# Mutating a minibinder against TonB

The target was the energy transducer TonB from Chitinophagaceae, possibly a single domain of the protein.

Target sequence: MKPLSIFTFCVLMALNGFSQEKPQTIDTSLEKTFVKVEIESSFPGGVAGWAAYLNENLHYPKAAIKKNIQGTVVVQFIVDKEGNITDIAAIAGPDELRAEAERVMKKSPKWIPAQQSGRKVKSYKKQPITFRLQ

Starting design, an 80-residue minibinder: QSPFVITPREFIRLFHEEARGKSAEEITLVFRMAGRWFERAHARGEITEAEYAFWRGIAAGREPSKEELLAFLDKRVAAM

All structures and binding effects described here were computed, and none was measured. Residues belong to the binder unless identified as the target's.

The starting design laid two helices against a target loop and the helix following it. From the first binder helix, Phe11, Leu14 and Phe15 gathered around target Ala48, while Glu18 hydrogen-bonded to the backbone of target Val47 and Ala48. From the second, Glu26 bonded to the backbone of target Gly45, and Leu29, Val30 and Met33 covered a patch from target Phe43 to Gly49. Arg36 reached target Asn55 and Glu56. The binder's N-terminal loop ran along target Ala51, Asn55, Leu58, Tyr60 and Leu133. Each mutant was built from and compared with the template, the best design up to that point.

1. Phenylalanine 15 to tyrosine was paired with leucine 29 to methionine. Phe15, in the first helix, had rested on target Ala48, and Leu29, in the second, on target Pro44. The mutant underperformed the template by a wide margin in silico and could not be placed reliably on the target. An added hydroxyl may suit this nonpolar patch poorly, but either mutation could have been responsible.

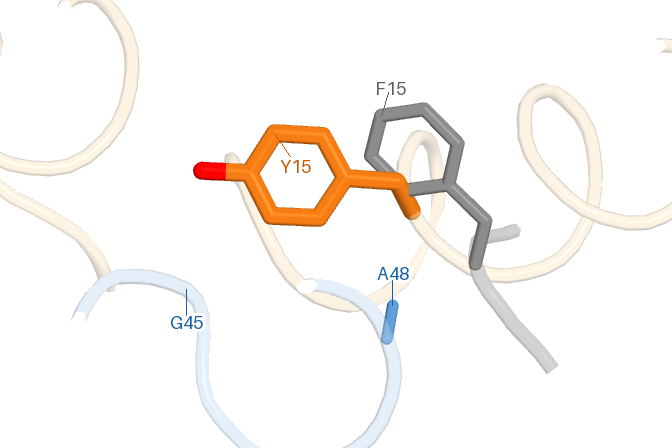
Phenylalanine 15 to tyrosine beside target Gly45 and Ala48, with the old side chain gray, the new one orange and target residues blue. Here and below, any dashes link polar atoms that lie close in one sampled model; some don't hold up in repeat predictions, and the text doesn't count them.

2. Lysine 22 to glutamine came with alanine 34 to valine. Lys22, in the loop between the helices, had grazed target Gly45 and Gly46, and Ala34, in the second helix, had just reached target Ala52 and Glu56. In silico, the pair underperformed. Gln22 bonded to the backbone of target Gly45 and Val34 met target Ala52, but Arg36 lost its bond to the backbone of target Asn55. The bulkier valine may have nudged the helix away.

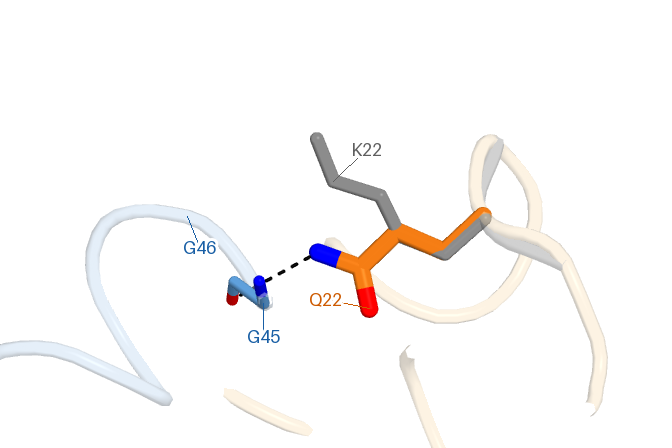
Lysine 22 to glutamine near target Gly45 and Gly46, with the old binder laid onto the new pose.

3. Tryptophan 37 to phenylalanine shrank a second-helix ring that had only brushed target Asn55. This mutant outperformed the starting design in silico and became the template. Phe37 settled against target Asn55, Val5 gained packing and a backbone hydrogen bond with that same residue, and Ser2 bonded to the backbone of target Leu58. The smaller ring probably fitted more closely and left room for the N-terminal loop.

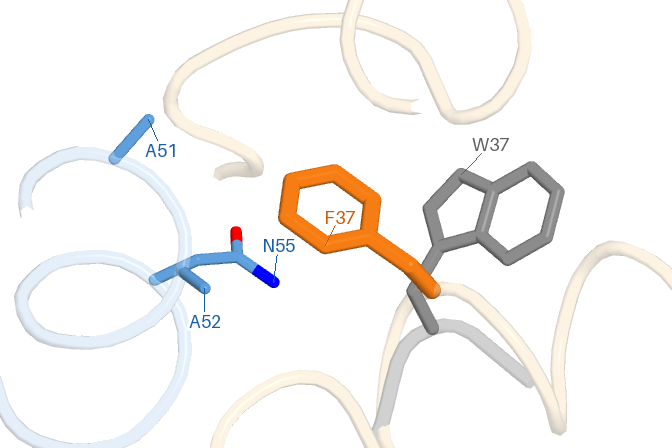
Tryptophan 37 to phenylalanine with target Ala51, Ala52 and Asn55.

4. Phenylalanine 15 to leucine replaced the ring on target Ala48 with a smaller, branched side chain. The result underperformed in silico. Leu15 still touched target Ala48, but Glu26 lost its bond to target Gly45 and Val5 let go of target Asn55. The ring's bulk may help position neighbouring parts of the binder.

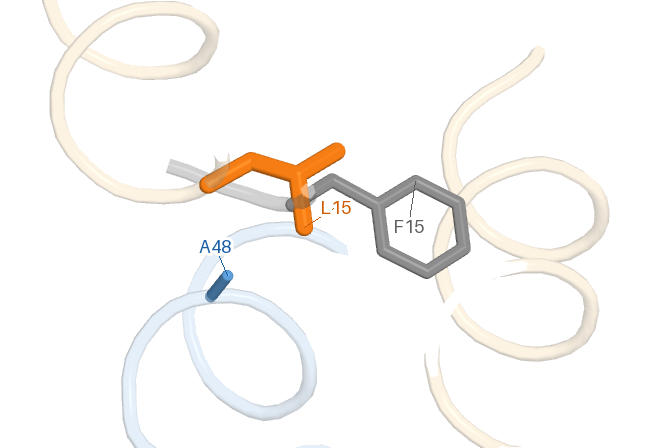
Phenylalanine 15 to leucine beside target Ala48.

5. Serine 2 to glutamate, in the N-terminal loop, was combined with glycine 35 to arginine, in the second helix. Ser2 had bonded to the backbone of target Leu58, and Gly35 had scarcely met target Glu56. Together they outperformed the template in silico, and both were carried forward alongside Phe37. Glu2 paired backbone to backbone with target Gln134, and the Arg35 backbone bonded to target Glu56. Gln1 gained contact with target Gln134, and Pro3 with target Ile65 and Leu133, while Phe4's packing and Val5's bond at target Asn55 were lost. Both new residues bonded through their backbones, so the benefit may have been indirect, from a repositioned loop or a helix steadied by replacing flexible glycine.

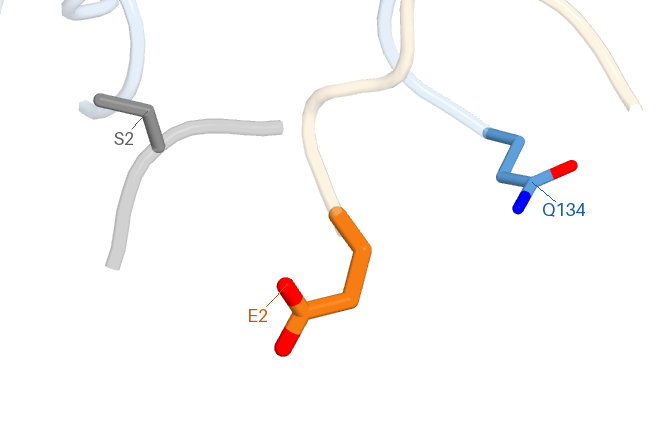
Serine 2 to glutamate near target Gln134, with the old binder laid onto the new pose.

6. Phenylalanine 4 to asparagine altered a loop residue that lay across target Arg132, Leu133 and Gln134 and shared a backbone hydrogen bond with the arginine. It underperformed in silico. Asn4 kept the bond but none of the packing, and Gln1 and Pro3 parted from target Gln134 and Ile65, respectively. A small polar amide apparently could not replace the ring's broad surface.

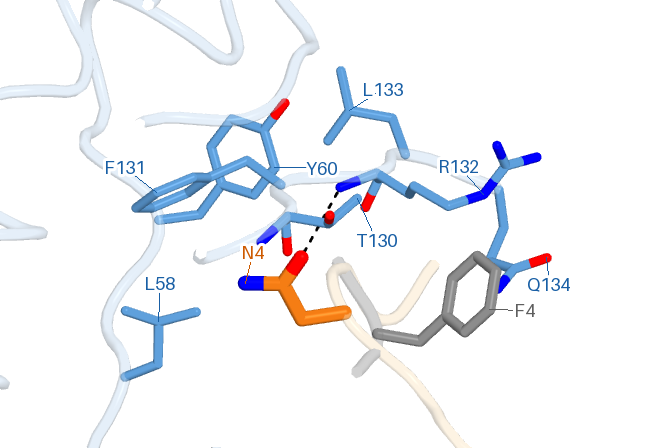
Phenylalanine 4 to asparagine with target Leu58, Tyr60 and Thr130 through Gln134.

7. Phenylalanine 4 to asparagine was next joined by phenylalanine 15 to lysine, removing the rings on the target's C-terminal residues and on its Ala48. This combination underperformed severely in silico, and no dependable binding pose emerged. Because Asn4 alone had cost less, the lysine probably added to the damage by bringing charge into a nonpolar cluster.

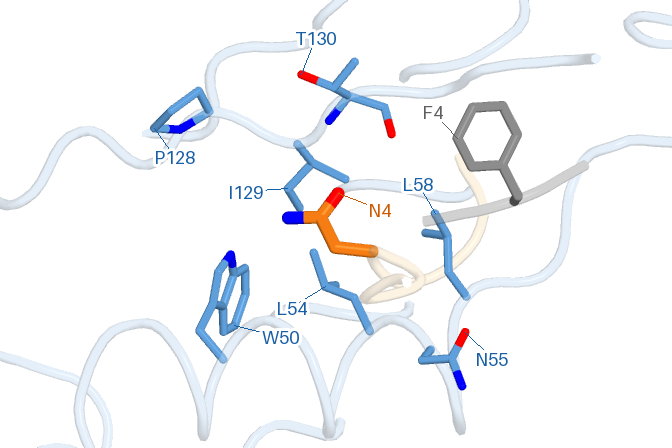
Phenylalanine 4 to asparagine near target Trp50, Leu54, Asn55 and Leu58, with the mutant laid onto the template's pose.

8. Valine 30 to glutamate and arginine 36 to glutamine both changed the second helix. Val30 had sat on target Gly45, Ala48 and Gly49, while Arg36 had bonded to target Asn55 and Glu56. In silico the mutant greatly underperformed, and its position on the target was uncertain. Burying a carboxylate against such small, uncharged residues was a plausible cause, although the mutations were not separated.

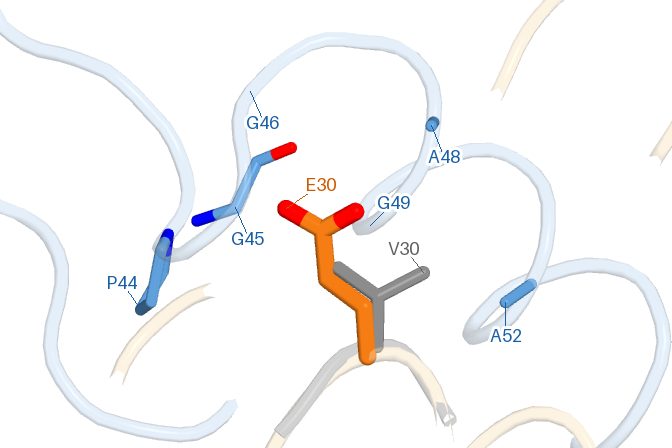
Valine 30 to glutamate near target Gly45, Ala48 and Gly49, with the mutant laid onto the template's pose.

9. Lysine 22 to leucine put a hydrophobic residue in the loop that skimmed target Gly45 and Gly46. The change underperformed in silico. Leu22 leaned on target Gly45 and Arg35 formed a salt bridge with target Glu56, but the first three binder residues lost contacts with target Gln134 and Ile65. The local contacts did not explain that distant loss.

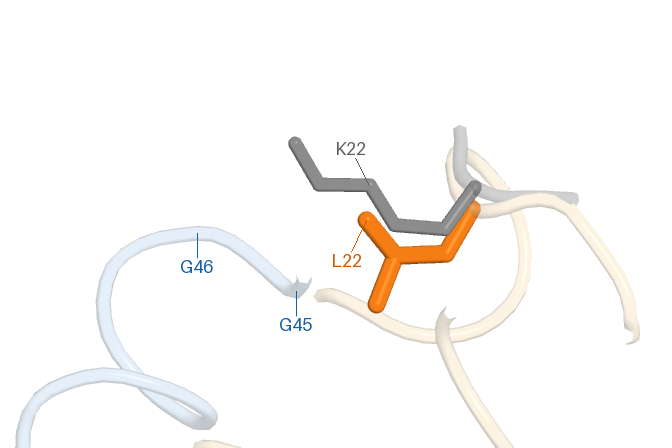
Lysine 22 to leucine beside target Gly45 and Gly46.

10. Phenylalanine 4 to histidine accompanied arginine 35 to glycine. Phe4 had covered target Arg132 through Gln134, and the Arg35 backbone had bonded to target Glu56. The pair underperformed heavily in silico. His4 touched and bonded to target Gln134 only, and the loop's tip lost contacts with target Gln134 and Ile65 as Pro3 met target Leu58. Gly35 kept the backbone bond. Reduced ring packing and a more flexible helix may both have contributed.

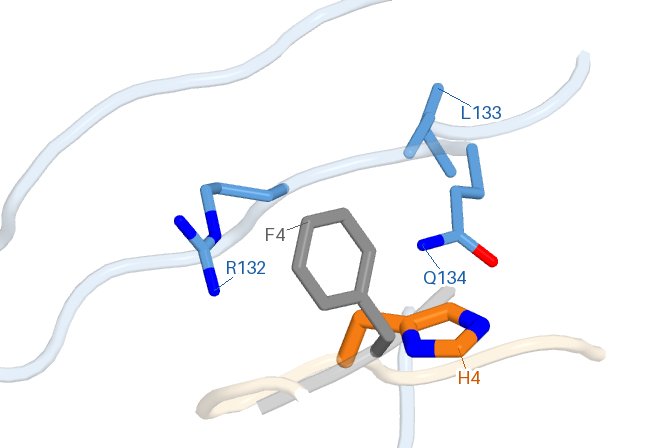
Phenylalanine 4 to histidine with target Arg132, Leu133 and Gln134.

11. Phenylalanine 11 to tryptophan and glutamate 18 to leucine were made in the first helix. Phe11 had covered target Ala48 and Ala52, and Glu18 had bonded to the backbone of target Val47 and Ala48. The mutant underperformed by a large margin in silico. The binder shifted, with Trp11 bonding to the backbone of target Ala48 and Leu18 merely touching target Val47. New contacts at Arg35 and Phe37 came with losses at the N-terminus. A carboxylate can cap the exposed backbone amides at the start of a helix, and leucine's inability to do so probably mattered.

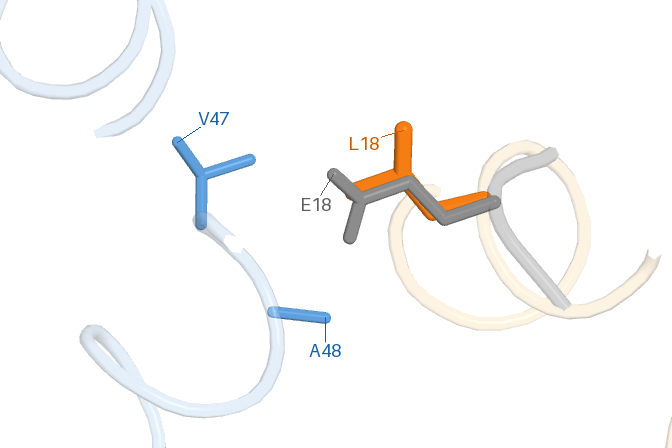
Glutamate 18 to leucine near target Val47 and Ala48, with the old binder laid onto the new pose.

12. Isoleucine 6 to glycine removed a loop side chain that had rested on target Ala51. The mutant roughly matched the template in silico and was not kept. Gly6 made no lasting contact, and the loop's tip lost contacts with target Gln134 and Ile65. Pro3 found target Leu58 and His59, however, and Arg35 packed against target Glu56, which may have compensated.

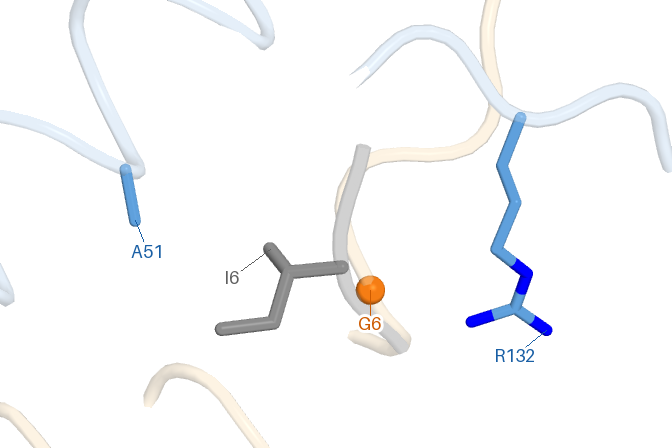
Isoleucine 6 to glycine with target Ala51 and Arg132.

13. Glutamine 1 to arginine was tested with arginine 36 to alanine. Gln1 had bonded to target Asn68 and touched target Leu133 and Gln134, while Arg36 had bonded to target Asn55 and Glu56. Performance in silico was about level, so the template stayed. Arg1 kept only the bond to target Asn68, and Ala36 only its backbone bond to target Glu56. Neither original side chain seemed essential, unless opposing effects cancelled.

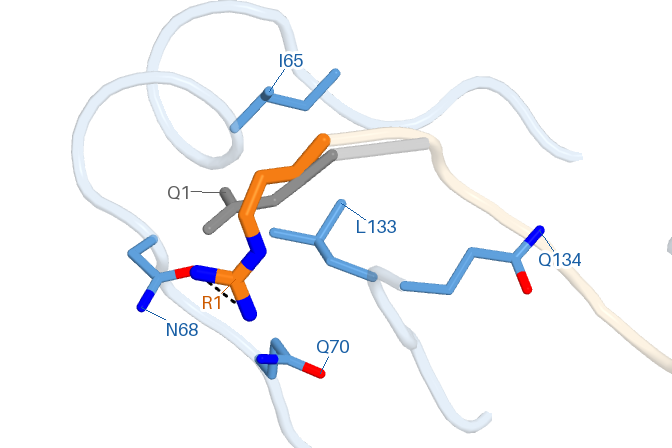
Glutamine 1 to arginine among target Ile65, Asn68, Gln70, Leu133 and Gln134.

14. Valine 30 to isoleucine added one carbon to the side chain lying on target Gly45, Ala48 and Gly49. In silico, it underperformed sharply. Ile30 no longer met target Gly49, and although Lys22 gained a bond to target Gly45, Pro3, Val5 and Glu18 all lost contacts. Glycines let a partner come very close to the backbone, so even a little extra bulk may have pried the surfaces apart.

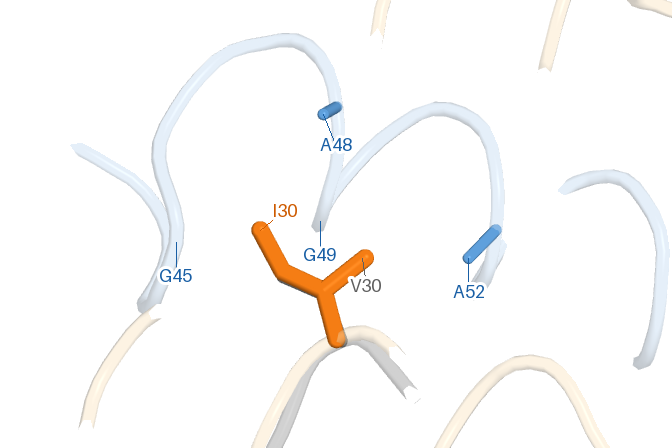
Valine 30 to isoleucine with target Gly45, Ala48, Gly49 and Ala52.

15. Phenylalanine 11 to aspartate exchanged the ring over target Ala48 and Ala52 for a short acid. The mutant drastically underperformed in silico, leaving no trustworthy model of the complex. Alanine methyl groups cannot compensate a charge for losing its surrounding water, which probably made this a poor site for aspartate.

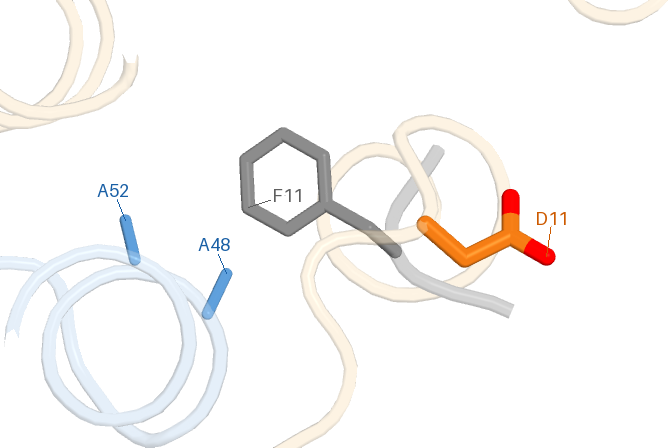
Phenylalanine 11 to aspartate near target Ala48 and Ala52, with the mutant laid onto the template's pose.

16. Isoleucine 6 to arginine placed a long, charged side chain where the loop touched target Ala51. It underperformed the template by far in silico. Arg6 only grazed target Val47 and Ala51, Glu2 lost its bond to target Gln134, and Pro3 left target Ile65 and Leu133. Since glycine had been tolerated, the likely problem was added bulk or charge, perhaps repulsion from target Arg132.

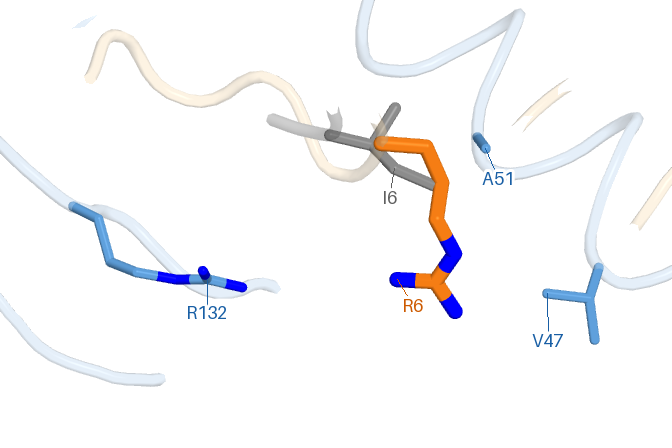
Isoleucine 6 to arginine with target Val47, Ala51 and Arg132.

17. Alanine 34 to leucine enlarged a second-helix residue in faint contact with target Ala52 and Glu56. In silico, this mutant underperformed greatly. Leu34 pressed on target Ala52 and the Phe37 backbone bonded to target Glu56, but Glu2 lost target Gln134 and Pro3 lost target Ile65 and Leu133. Leucine may have acted as a wedge, consistent with the milder loss in the mutant carrying Val34.

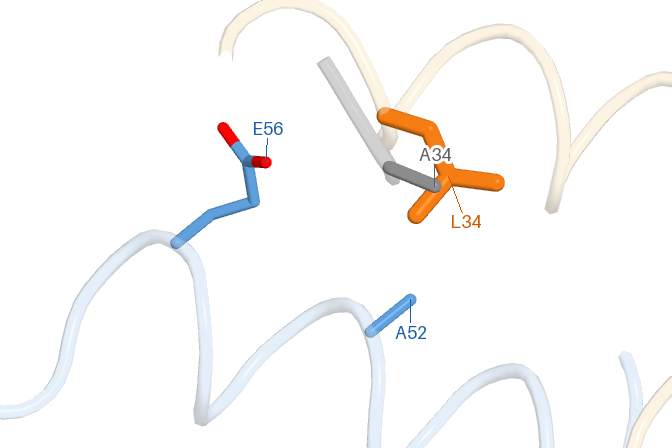
Alanine 34 to leucine beside target Ala52 and Glu56.

18. Arginine 36 to tyrosine replaced the second-helix side chain bonded to the backbone of target Asn55. The mutant underperformed in silico. Tyr36 lay against that residue without the bond and kept its own backbone bond to target Glu56, while Pro3 and Phe4 lost some packing. Alanine had been tolerated in a double mutant, so the rigid ring was a likelier cause than the missing bond.

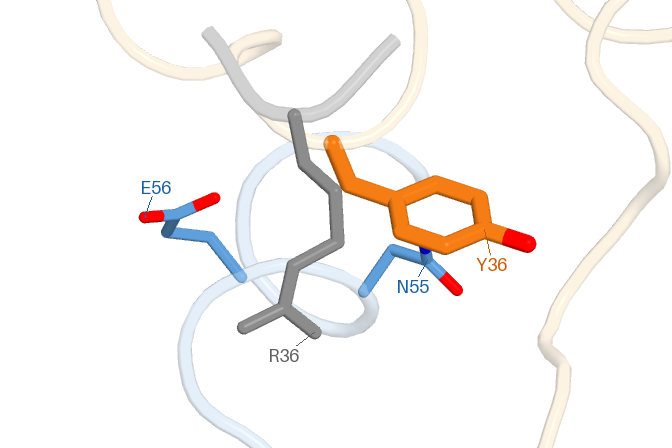
Arginine 36 to tyrosine with target Asn55 and Glu56.

19. Phenylalanine 11 to leucine was coupled with glutamate 18 to valine. Phe11 had lain on target Ala48 and Ala52, and Glu18 had capped the target helix at Val47 and Ala48. The pair underperformed severely in silico and gave no reliable pose. Less nonpolar surface and a missing cap could each have contributed.

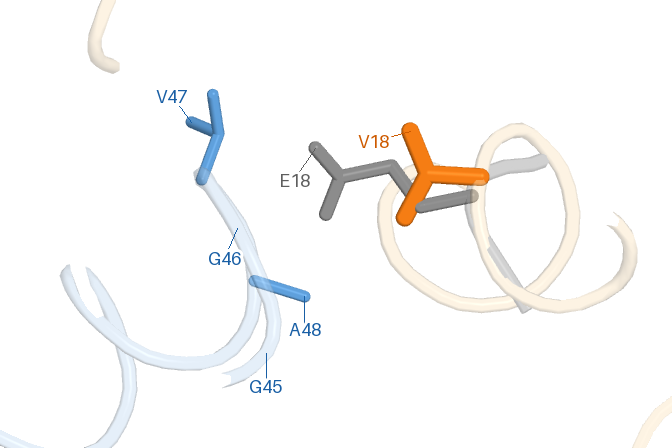
Glutamate 18 to valine near target Gly45 through Ala48, with the mutant laid onto the template's pose.

The best design overall was mutant 5, which carried serine 2 to glutamate, glycine 35 to arginine and tryptophan 37 to phenylalanine. It far outperformed the starting design in silico, and its interface was predicted with confidence.

Final sequence: QEPFVITPREFIRLFHEEARGKSAEEITLVFRMARRFFERAHARGEITEAEYAFWRGIAAGREPSKEELLAFLDKRVAAM

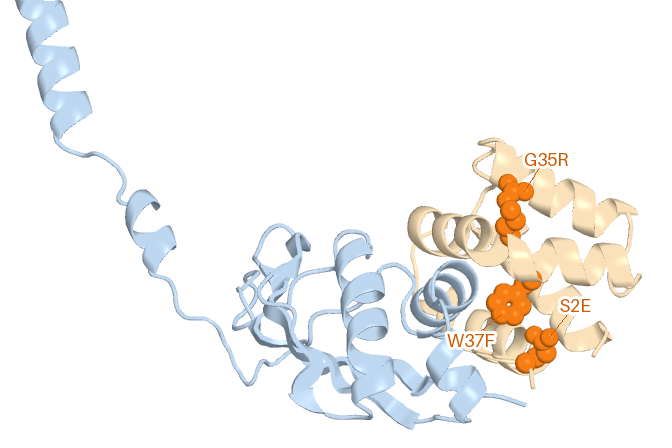
The final complex, with the target pale blue, the binder pale orange and side chains that differ from the start as orange spheres.

On this target, the predictions favored a close nonpolar fit over the glycines and alanines from target Gly45 to Ala52. That meant phenylalanine at binder positions 11 and 15, valine at 30 and a small residue at 34, with Glu18 and Glu26 bonding to the target backbone nearby, although neither glutamate was tested alone. They also favored phenylalanine over tryptophan at 37, against target Asn55, and the pairing of Glu2 with Arg35. The N-terminal loop fared best lying along target Arg132 to Gln134, held by backbone hydrogen bonds and the rings of Pro3 and Phe4.

Positions 1, 6 and 36 allowed some change, but the predictions disfavored arginine at 6, leucine at 22, tyrosine at 36, charge in the central nonpolar patch and extra bulk at 30 or 34. A new local contact generally brought no predicted gain in binding when the N-terminal loop lost part of its hold.